# Replacements in a minibinder against a Streptomyces recombinase-domain protein

The target was a resolvase/invertase-type recombinase catalytic domain-containing protein from Streptomyces.

Target sequence: MEPITERLPVNGPHVYGYLRRTSSKSRHAALADSLAEYCRQHELTLCGLFTEWGPVTEVRSPAFVGLLDVLALPDAYGVVLPARVHLGPKRIAVEREQQIAQTSARLIVVRSSHPRRGDTRPVDAGPHVRQRGGT

Starting binder sequence: SDPGEGEAEFHITVDGKTFLAAIIKLDGYIDIILVNVDNPSEVYETKQLTEAMREELIKYLKKNKEKIMDELGMLNDKQFQGLLDFIRAQ

Modelled complex:
């Protein structure tokens, strides 16, 4: 997981990551690393990463509201996500895309075009009961 | 196969408990999460689904096939059957 970083000299447009965590910590960490690598390769400055866990039933969840807040900043260029499903089910994702557009920020969707090679079936969900930690 | 992407969310009742269920299809993975609506710390992920949960999921999916296929970006019945088989195999 890329930590929240201090403001760096401008090397490229400022972006924020947005991910859903729906399964194992290792797969989530791999997605976060993939976003960071994409940003490095495309000279984007990844300023932070928002993570939303579990089912998405409302447009303005706490994680999404936090994203909108940072996208409203004058130096925010956009949000980067691996696929549109990270914004939720289709009905919610469409509304979320409209709200992102209202901030004038860009939506950058990173698509993997590579067939999986060398990786096994990556779905590993460990048994657990998770308490949602609120603040 | 290189399935589409998407998410379907719905409610099912299993053994008198109501769960918010989500099926997320992403990058060749299918993730399933059930959260007890009355006790949100009670969460079941794909590998933790009970037989009763799988049965109720399959029942709901068959009853709502066209909606689910649309939400998950499925193009044909073979892909839908693949989802049912995946759930049965858990």
């Amino acid at each position: 997981m890329e930590p929240i970083t201090e403001r760096l000299p401008v090397n490229g447009p400022h972006v924020y990551g947005y991910l859903r965590r729906t399964s194992s910590k290792s797969r989530h960490a791999a997605l976060a690393d993939s976003l960071a690598e994409y940003c490095r390769q495309h000279e984007l400055t990844l300023c932070g990463l928002f993570t939303e866990w579990g089912p998405v039933t409302e447009v303005r969840s706490p994680a999404f509201v936090g994203l909108l807040d940072v996208l409203a900043l004058p130096d925010a260029y956009g949000v980067v996500l691996p696929a549109r499903v990270h914004l939720g089910p289709k009905r919610i994702a469409v509304e979320r895309e409209q709200q992102i557009a209202q901030t004038s920020a860009r939506l950058i969707v990173v698509r993997s075009s590579h067939p999986r090679r060398g990786d096994t079936r990556p779905v590993d969900a460990g048994p657990h009961v998770r308490q949602r930690g609120g603040t | 196969s290189d399935p589409g992407e998407g998410e379907a969310e719905f409610h099912i009742t299993v053994d008198g408990k109501t769960f918010l269920a989500a099926i997320i299809k992403l990058d060749g993975y299918i993730d399933i999460i059930l959260v007890n609506v009355d006790n949100p710390s009670e969460v079941y992920e794909t590998k933790q689904l009970t037989e009763a949960m799988r049965e109720e999921l399959i029942k709901y999916l068959k009853k709502n096939k066209e909606k689910i296929m649309d939400e998950l970006g499925m193009l044909n019945d073979k892909q839908f059957q693949g989802l049912l088989d995946f759930i049965r195999a858990q």

All structures and binding outcomes described here were predicted by computation, and none was measured.

## Round 1: V to Y at position 43

Replacing V with Y at position 43, in the binder's fourth strand, decreased predicted affinity. V43 had rested against target W53, whereas the variant could not be placed reliably on the target. The larger ring may have fitted poorly beside the tryptophan. The starting design remained the running best.

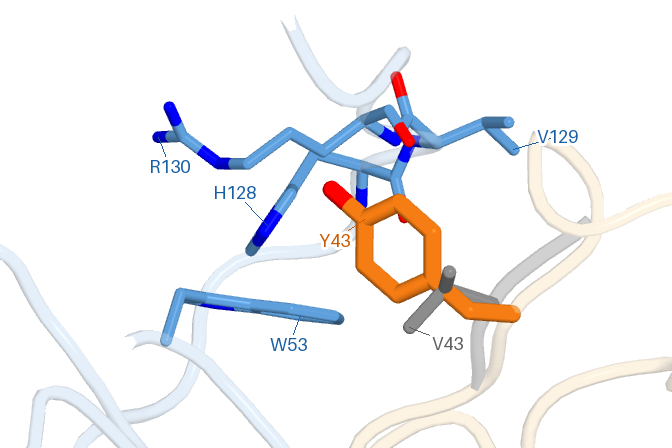
V to Y at position 43, overlaid on the earlier pose, with the old side chain gray, the new one orange and target W53, H128, V129 and R130 blue. Throughout, dashed lines are the polar contacts of just the one model drawn; only those that persist from model to model count as bonds in the text.

## Round 2: E to Q at position 9

Predicted affinity increased greatly with E to Q at position 9, in the first strand. Q9 kept the hydrogen bond to the backbone of target V56 but lost the glutamate's packing against target P55, V56 and P89. The binder moved, and its D31 gained a hydrogen bond to target S23. Removing a charge from these nonpolar surroundings plausibly lowered the cost of shedding water. Q9 was carried forward.

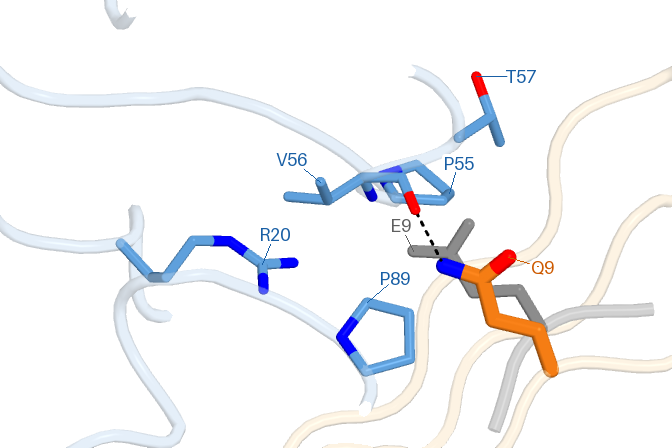
E to Q at position 9, with target P55, V56 and P89.

## Round 3: A to W at position 22 and I to N at position 33

Together, A to W at position 22 and I to N at position 33 were predicted to diminish binding. In the second strand, W22 reached target G54 as well as P55. In the third, N33 gave up the isoleucine's contact with both and only grazed target S23. As the binder repositioned, its D31 lost a salt bridge to target R27 and its V35 left target P55. Either replacement could have been responsible, and neither was kept.

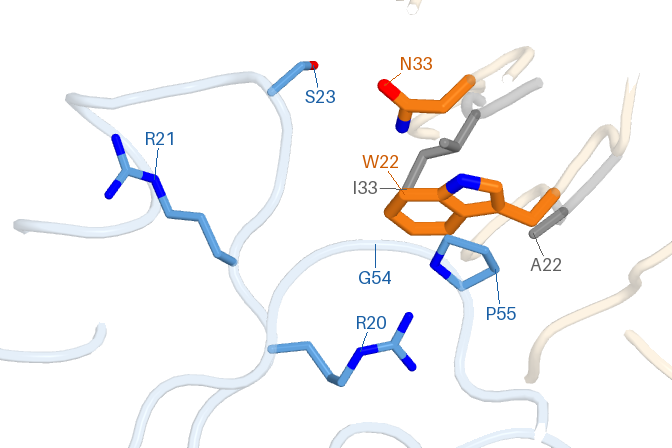
A to W at position 22 and I to N at position 33, with target S23, G54 and P55.

## Round 4: K to Y at position 25

K to Y at position 25, in the second strand, was predicted to boost binding and joined the running best. Both side chains merely brushed target V85, so direct contacts did not explain the gain. In the altered pose, binder E5 formed a hydrogen bond to the backbone of target R84, binder L26 traded target H86 for A83, and binder D31 lost its salt bridge to target R27.

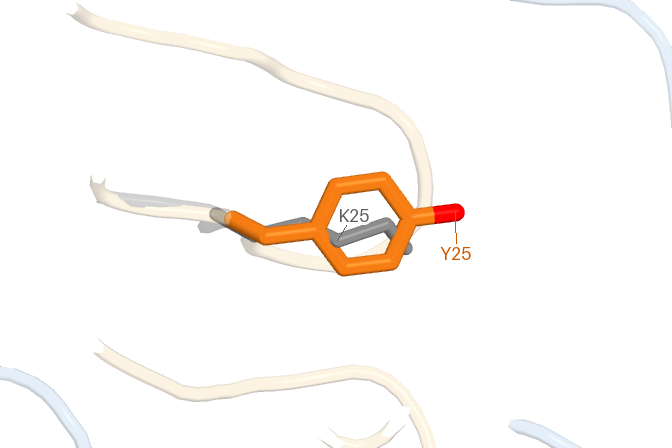
K to Y at position 25, with the old binder overlaid on the new pose and no target residue near enough to draw.

## Round 5: Q to L at position 9

Q to L at position 9 left predicted affinity about the same, and Q9 stayed. Leucine exchanged the hydrogen bond to target V56 for packing against target P55, T57 and P89, while binder E7 and D70 gained hydrogen bonds to target V56 and K90, respectively. This suggested that neutrality mattered more here than the amide itself.

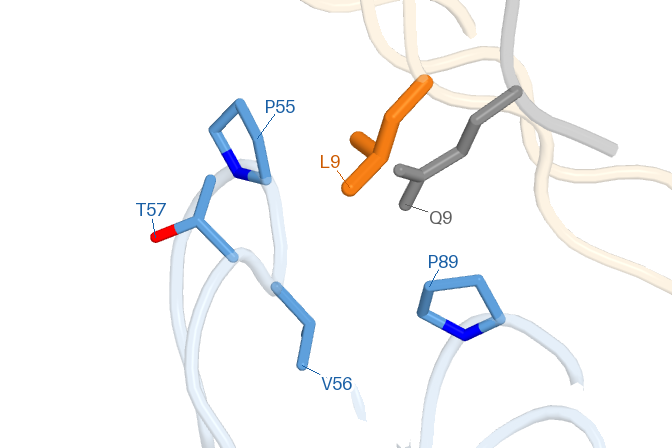
Q to L at position 9, with target P55, V56, T57 and P89.

## Round 6: L to M at position 26

Predicted affinity was essentially unchanged by L to M at position 26, in the second strand. With some movement of the binder, methionine lay against target V85 and H86 instead of A83. One hydrophobic side chain apparently served as well as the other, and L26 was retained.

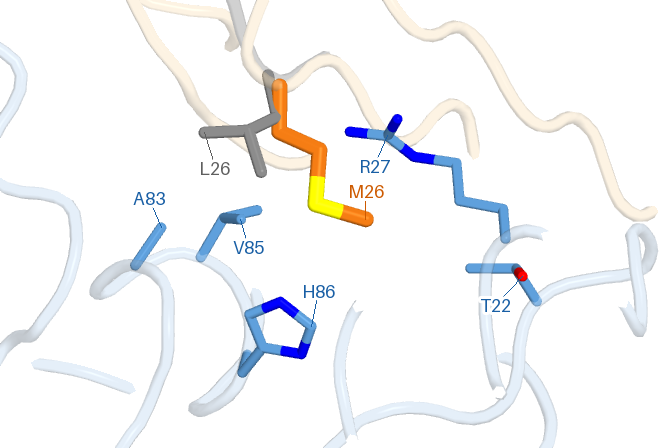
L to M at position 26, with target A83, V85 and H86.

## Round 7: Q to R at position 9

Q to R at position 9 sharply decreased predicted affinity and was discarded. Although the pose changed, arginine kept the hydrogen bond to the backbone of target V56 and added packing against V56 and P89, so its contacts did not account for the loss. With E and R both faring much worse than Q, and L matching it, charge of either sign seemed unfavorable here.

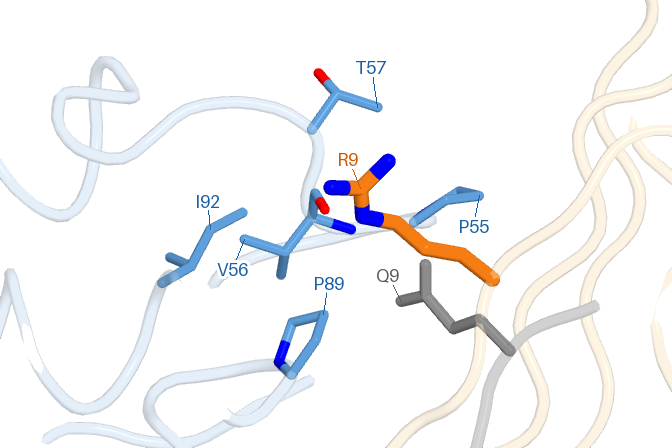
Q to R at position 9, with target P55, V56, P89 and I92.

## Round 8: Y to S at position 29

Y to S at position 29, in the third strand, had little effect on predicted binding. Tyrosine had leaned on target T22 and R27, while serine scarcely reached R27. Binder D31 may have compensated in the new pose, exchanging a hydrogen bond to the backbone of target S23 for one to T22 and a salt bridge with R27. The running best kept Y29.

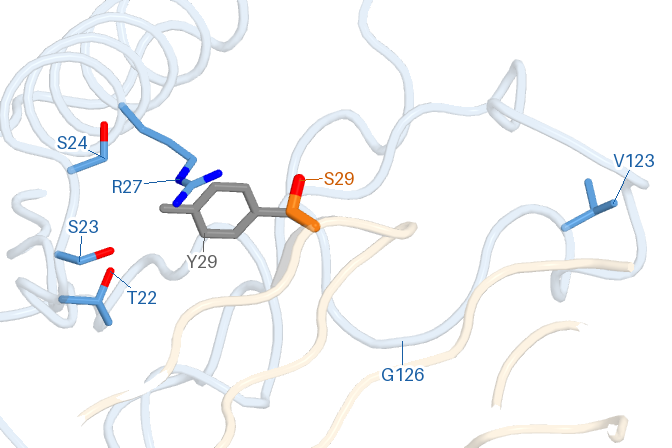
Y to S at position 29, with target T22, S23, S24 and R27.

## Round 9: L to Y at position 20

A large decrease in predicted affinity followed L to Y at position 20, in the second strand. Leucine had sat against target P55, but tyrosine found no lasting contact and the binder settled differently. The proline surface probably suited an aliphatic side chain better than a bulkier ring with a polar tip. L20 stayed.

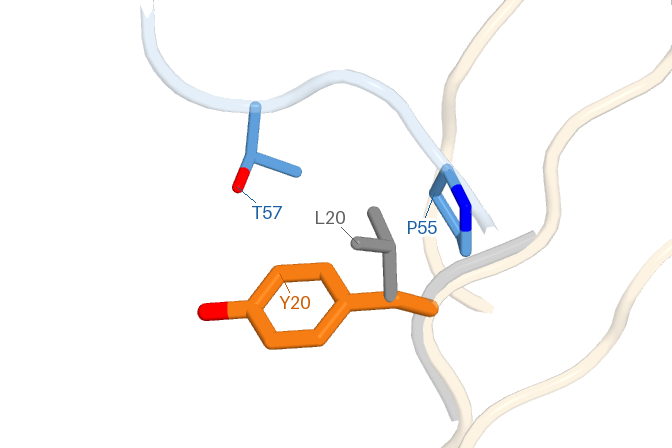
L to Y at position 20, with target P55 and T57.

## Round 10: L to F at position 26

With L to F at position 26, predicted affinity held roughly level. In an adjusted pose, phenylalanine extended beyond target A83 to L31 and V85, and binder E7 gained a hydrogen bond to the backbone of target V56. The broader hydrophobic contact brought no evident advantage, and the replacement was not kept.

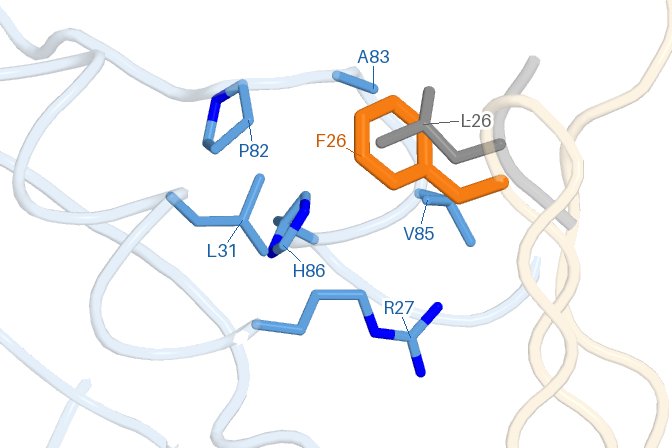
L to F at position 26, with target L31, A83 and V85.

## Round 11: S to L at position 41

S to L at position 41 was predicted neither to boost nor to diminish binding appreciably. The binder moved, but this loop position made no consistent contact with the target as either residue, which probably explained the indifference. S41 remained.

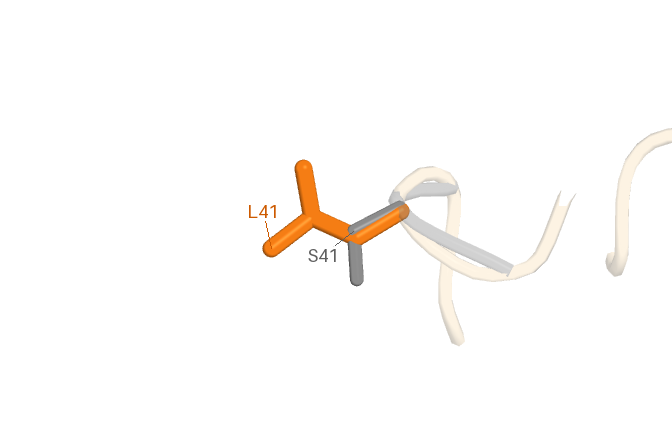
S to L at position 41, with the old binder overlaid on the new pose and no target residue near enough to draw.

## Round 12: D to Y at position 2 and L to D at position 26

Combining D to Y at position 2 with L to D at position 26 increased predicted affinity, and both entered the running best. In the binder's N-terminal loop, D2 had only skimmed target R84, whereas Y2 lay against it and formed a hydrogen bond. D26 left target A83 for V85, formed salt bridges with target R27 and R111, and made a backbone hydrogen bond to R27. In the resulting pose, binder Y29 also gained a hydrogen bond to the backbone of target S24. A carboxylate between arginines was a plausible source of the gain, but neither replacement was tested alone.

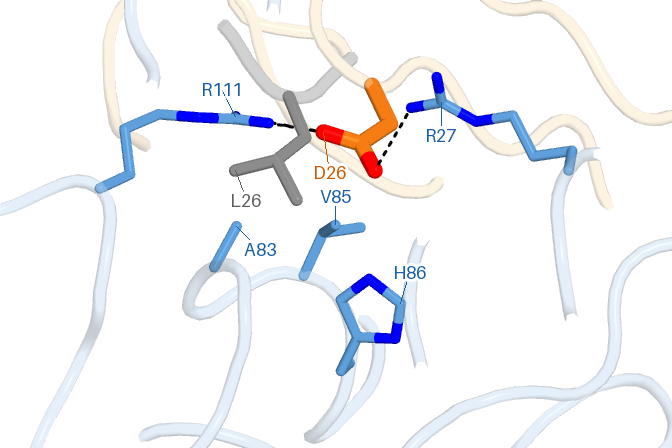
L to D at position 26, with target R27, A83, V85 and R111.

## Round 13: D to W at position 26 and T to S at position 46

Predicted affinity decreased when D to W at position 26 was paired with T to S at position 46. W26 covered target L31, P82, A83 and V85 but forfeited the salt bridges to target R27 and R111. Binder loop residue S46 turned a marginal contact with target S23 into a hydrogen bond. Elsewhere, binder E5 and I24 gained contacts with target V85, and binder Y29 lost hold of target S24. The missing salt bridges were the likelier cause, although the replacements were not separated. Both were dropped.

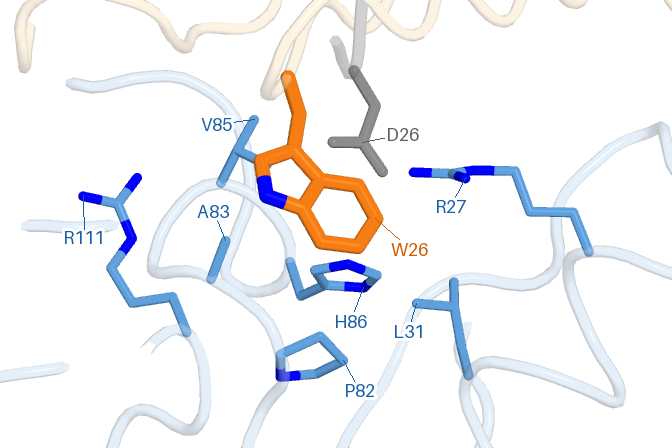
D to W at position 26, with target R27, L31, P82, A83, V85 and R111.

## Round 14: S to Y at position 1

S to Y at position 1 made no clear difference to predicted affinity, and S1 was kept. Tyrosine rested on target K90, which serine had hardly reached. A contact at a presumably mobile chain end may have been worth little.

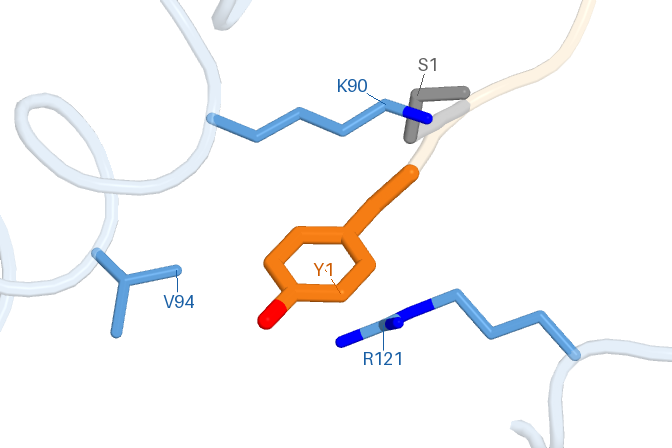
S to Y at position 1, with the old binder overlaid on the new pose beside target K90, V94 and R121.

## Round 15: D to L at position 27

Predicted binding stayed much the same after D to L at position 27, in a binder loop. Leucine made fuller contact with target R111 than aspartate had, and binder E5 gained a hydrogen bond to the backbone of target V85. Lost hydrogen bonds, from binder D26 to target R27 and from binder Y29 to target S24, may have offset this. The running best was unchanged.

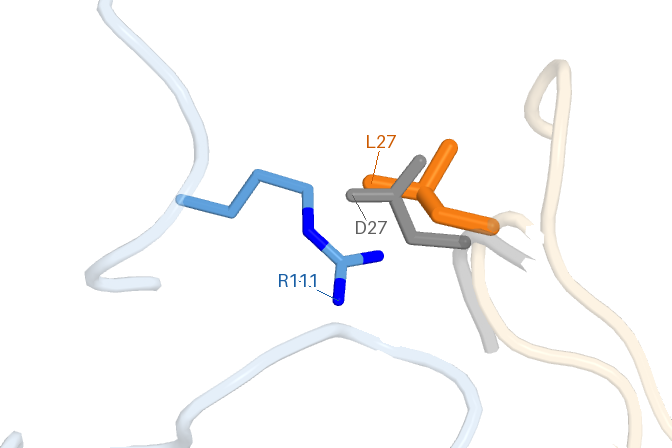
D to L at position 27, with the old binder overlaid on the new pose beside target R111.

## Round 16: E to M at position 5 and G to Y at position 6

E to M at position 5 with G to Y at position 6, both in the first strand, was predicted to diminish binding severely. E5 had touched target V85, hydrogen-bonded to the backbone of R84 and formed a salt bridge with R111. M5 instead lay against target P89 and K90, while Y6, like the glycine, made only glancing contact. The displaced binder gained contacts with target T22 but lost the hydrogen bonds from its Y2 to target R84 and its Y29 to target S24. Lost charge, added bulk or both could have been responsible, and the pair was rejected.

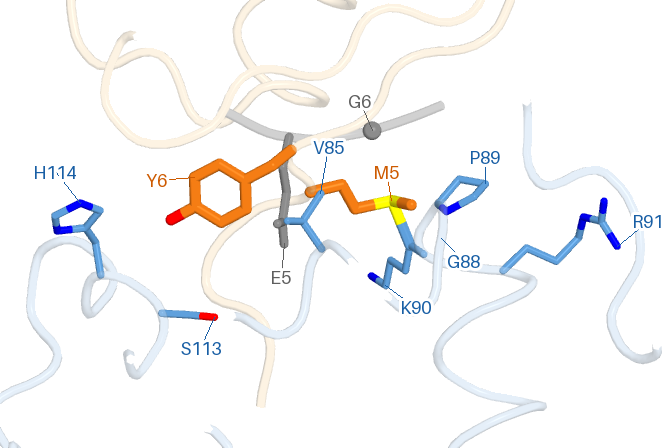
E to M at position 5 and G to Y at position 6, with target V85, P89, K90, S113 and H114.

## The best design and what the predictions favored

The round 12 design ranked highest, with predicted affinity far above that of the start. It carried D to Y at position 2, E to Q at position 9, K to Y at position 25 and L to D at position 26, and its interface was modelled with confidence.

Final binder sequence: SYPGEGEAQFHITVDGKTFLAAIIYDDGYIDIILVNVDNPSEVYETKQLTEAMREELIKYLKKNKEKIMDELGMLNDKQFQGLLDFIRAQ

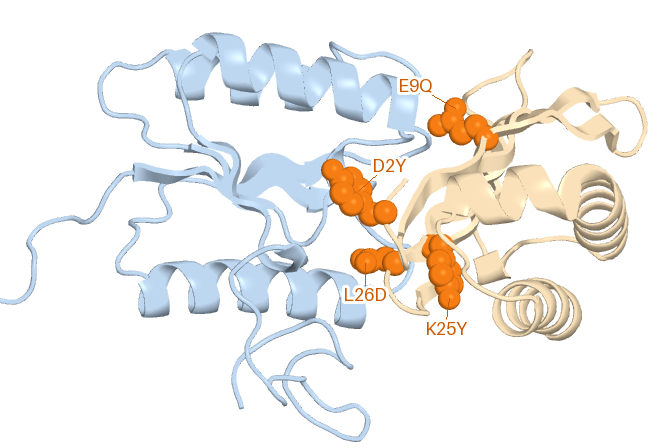
The final complex, with the target pale blue, the binder pale orange and side chains that differ from the start as orange spheres.

The predictions favored acidic side chains facing the target's arginines: binder E5 with target R111, E7 with R20, D26 with R27 and R111, and E45 with R21. Hydrogen bonds supplemented these, from binder Y2 to target R84, Y29 to S24 and D31 to S23. Tyrosine was also preferred to lysine at binder position 25, for no reason evident in its contacts.

Along target W53 to V56, the predictions favored compact, uncharged side chains: binder L20, A22, I33 and V35 around target P55, binder V43 against target W53, and Q or L at position 9. They disfavored a charge at position 9, tyrosine at positions 20 and 43, and W22 combined with N33. On the evidence of paired replacements only, they also disfavored exchanging the acids at positions 5 and 26 for hydrophobic residues.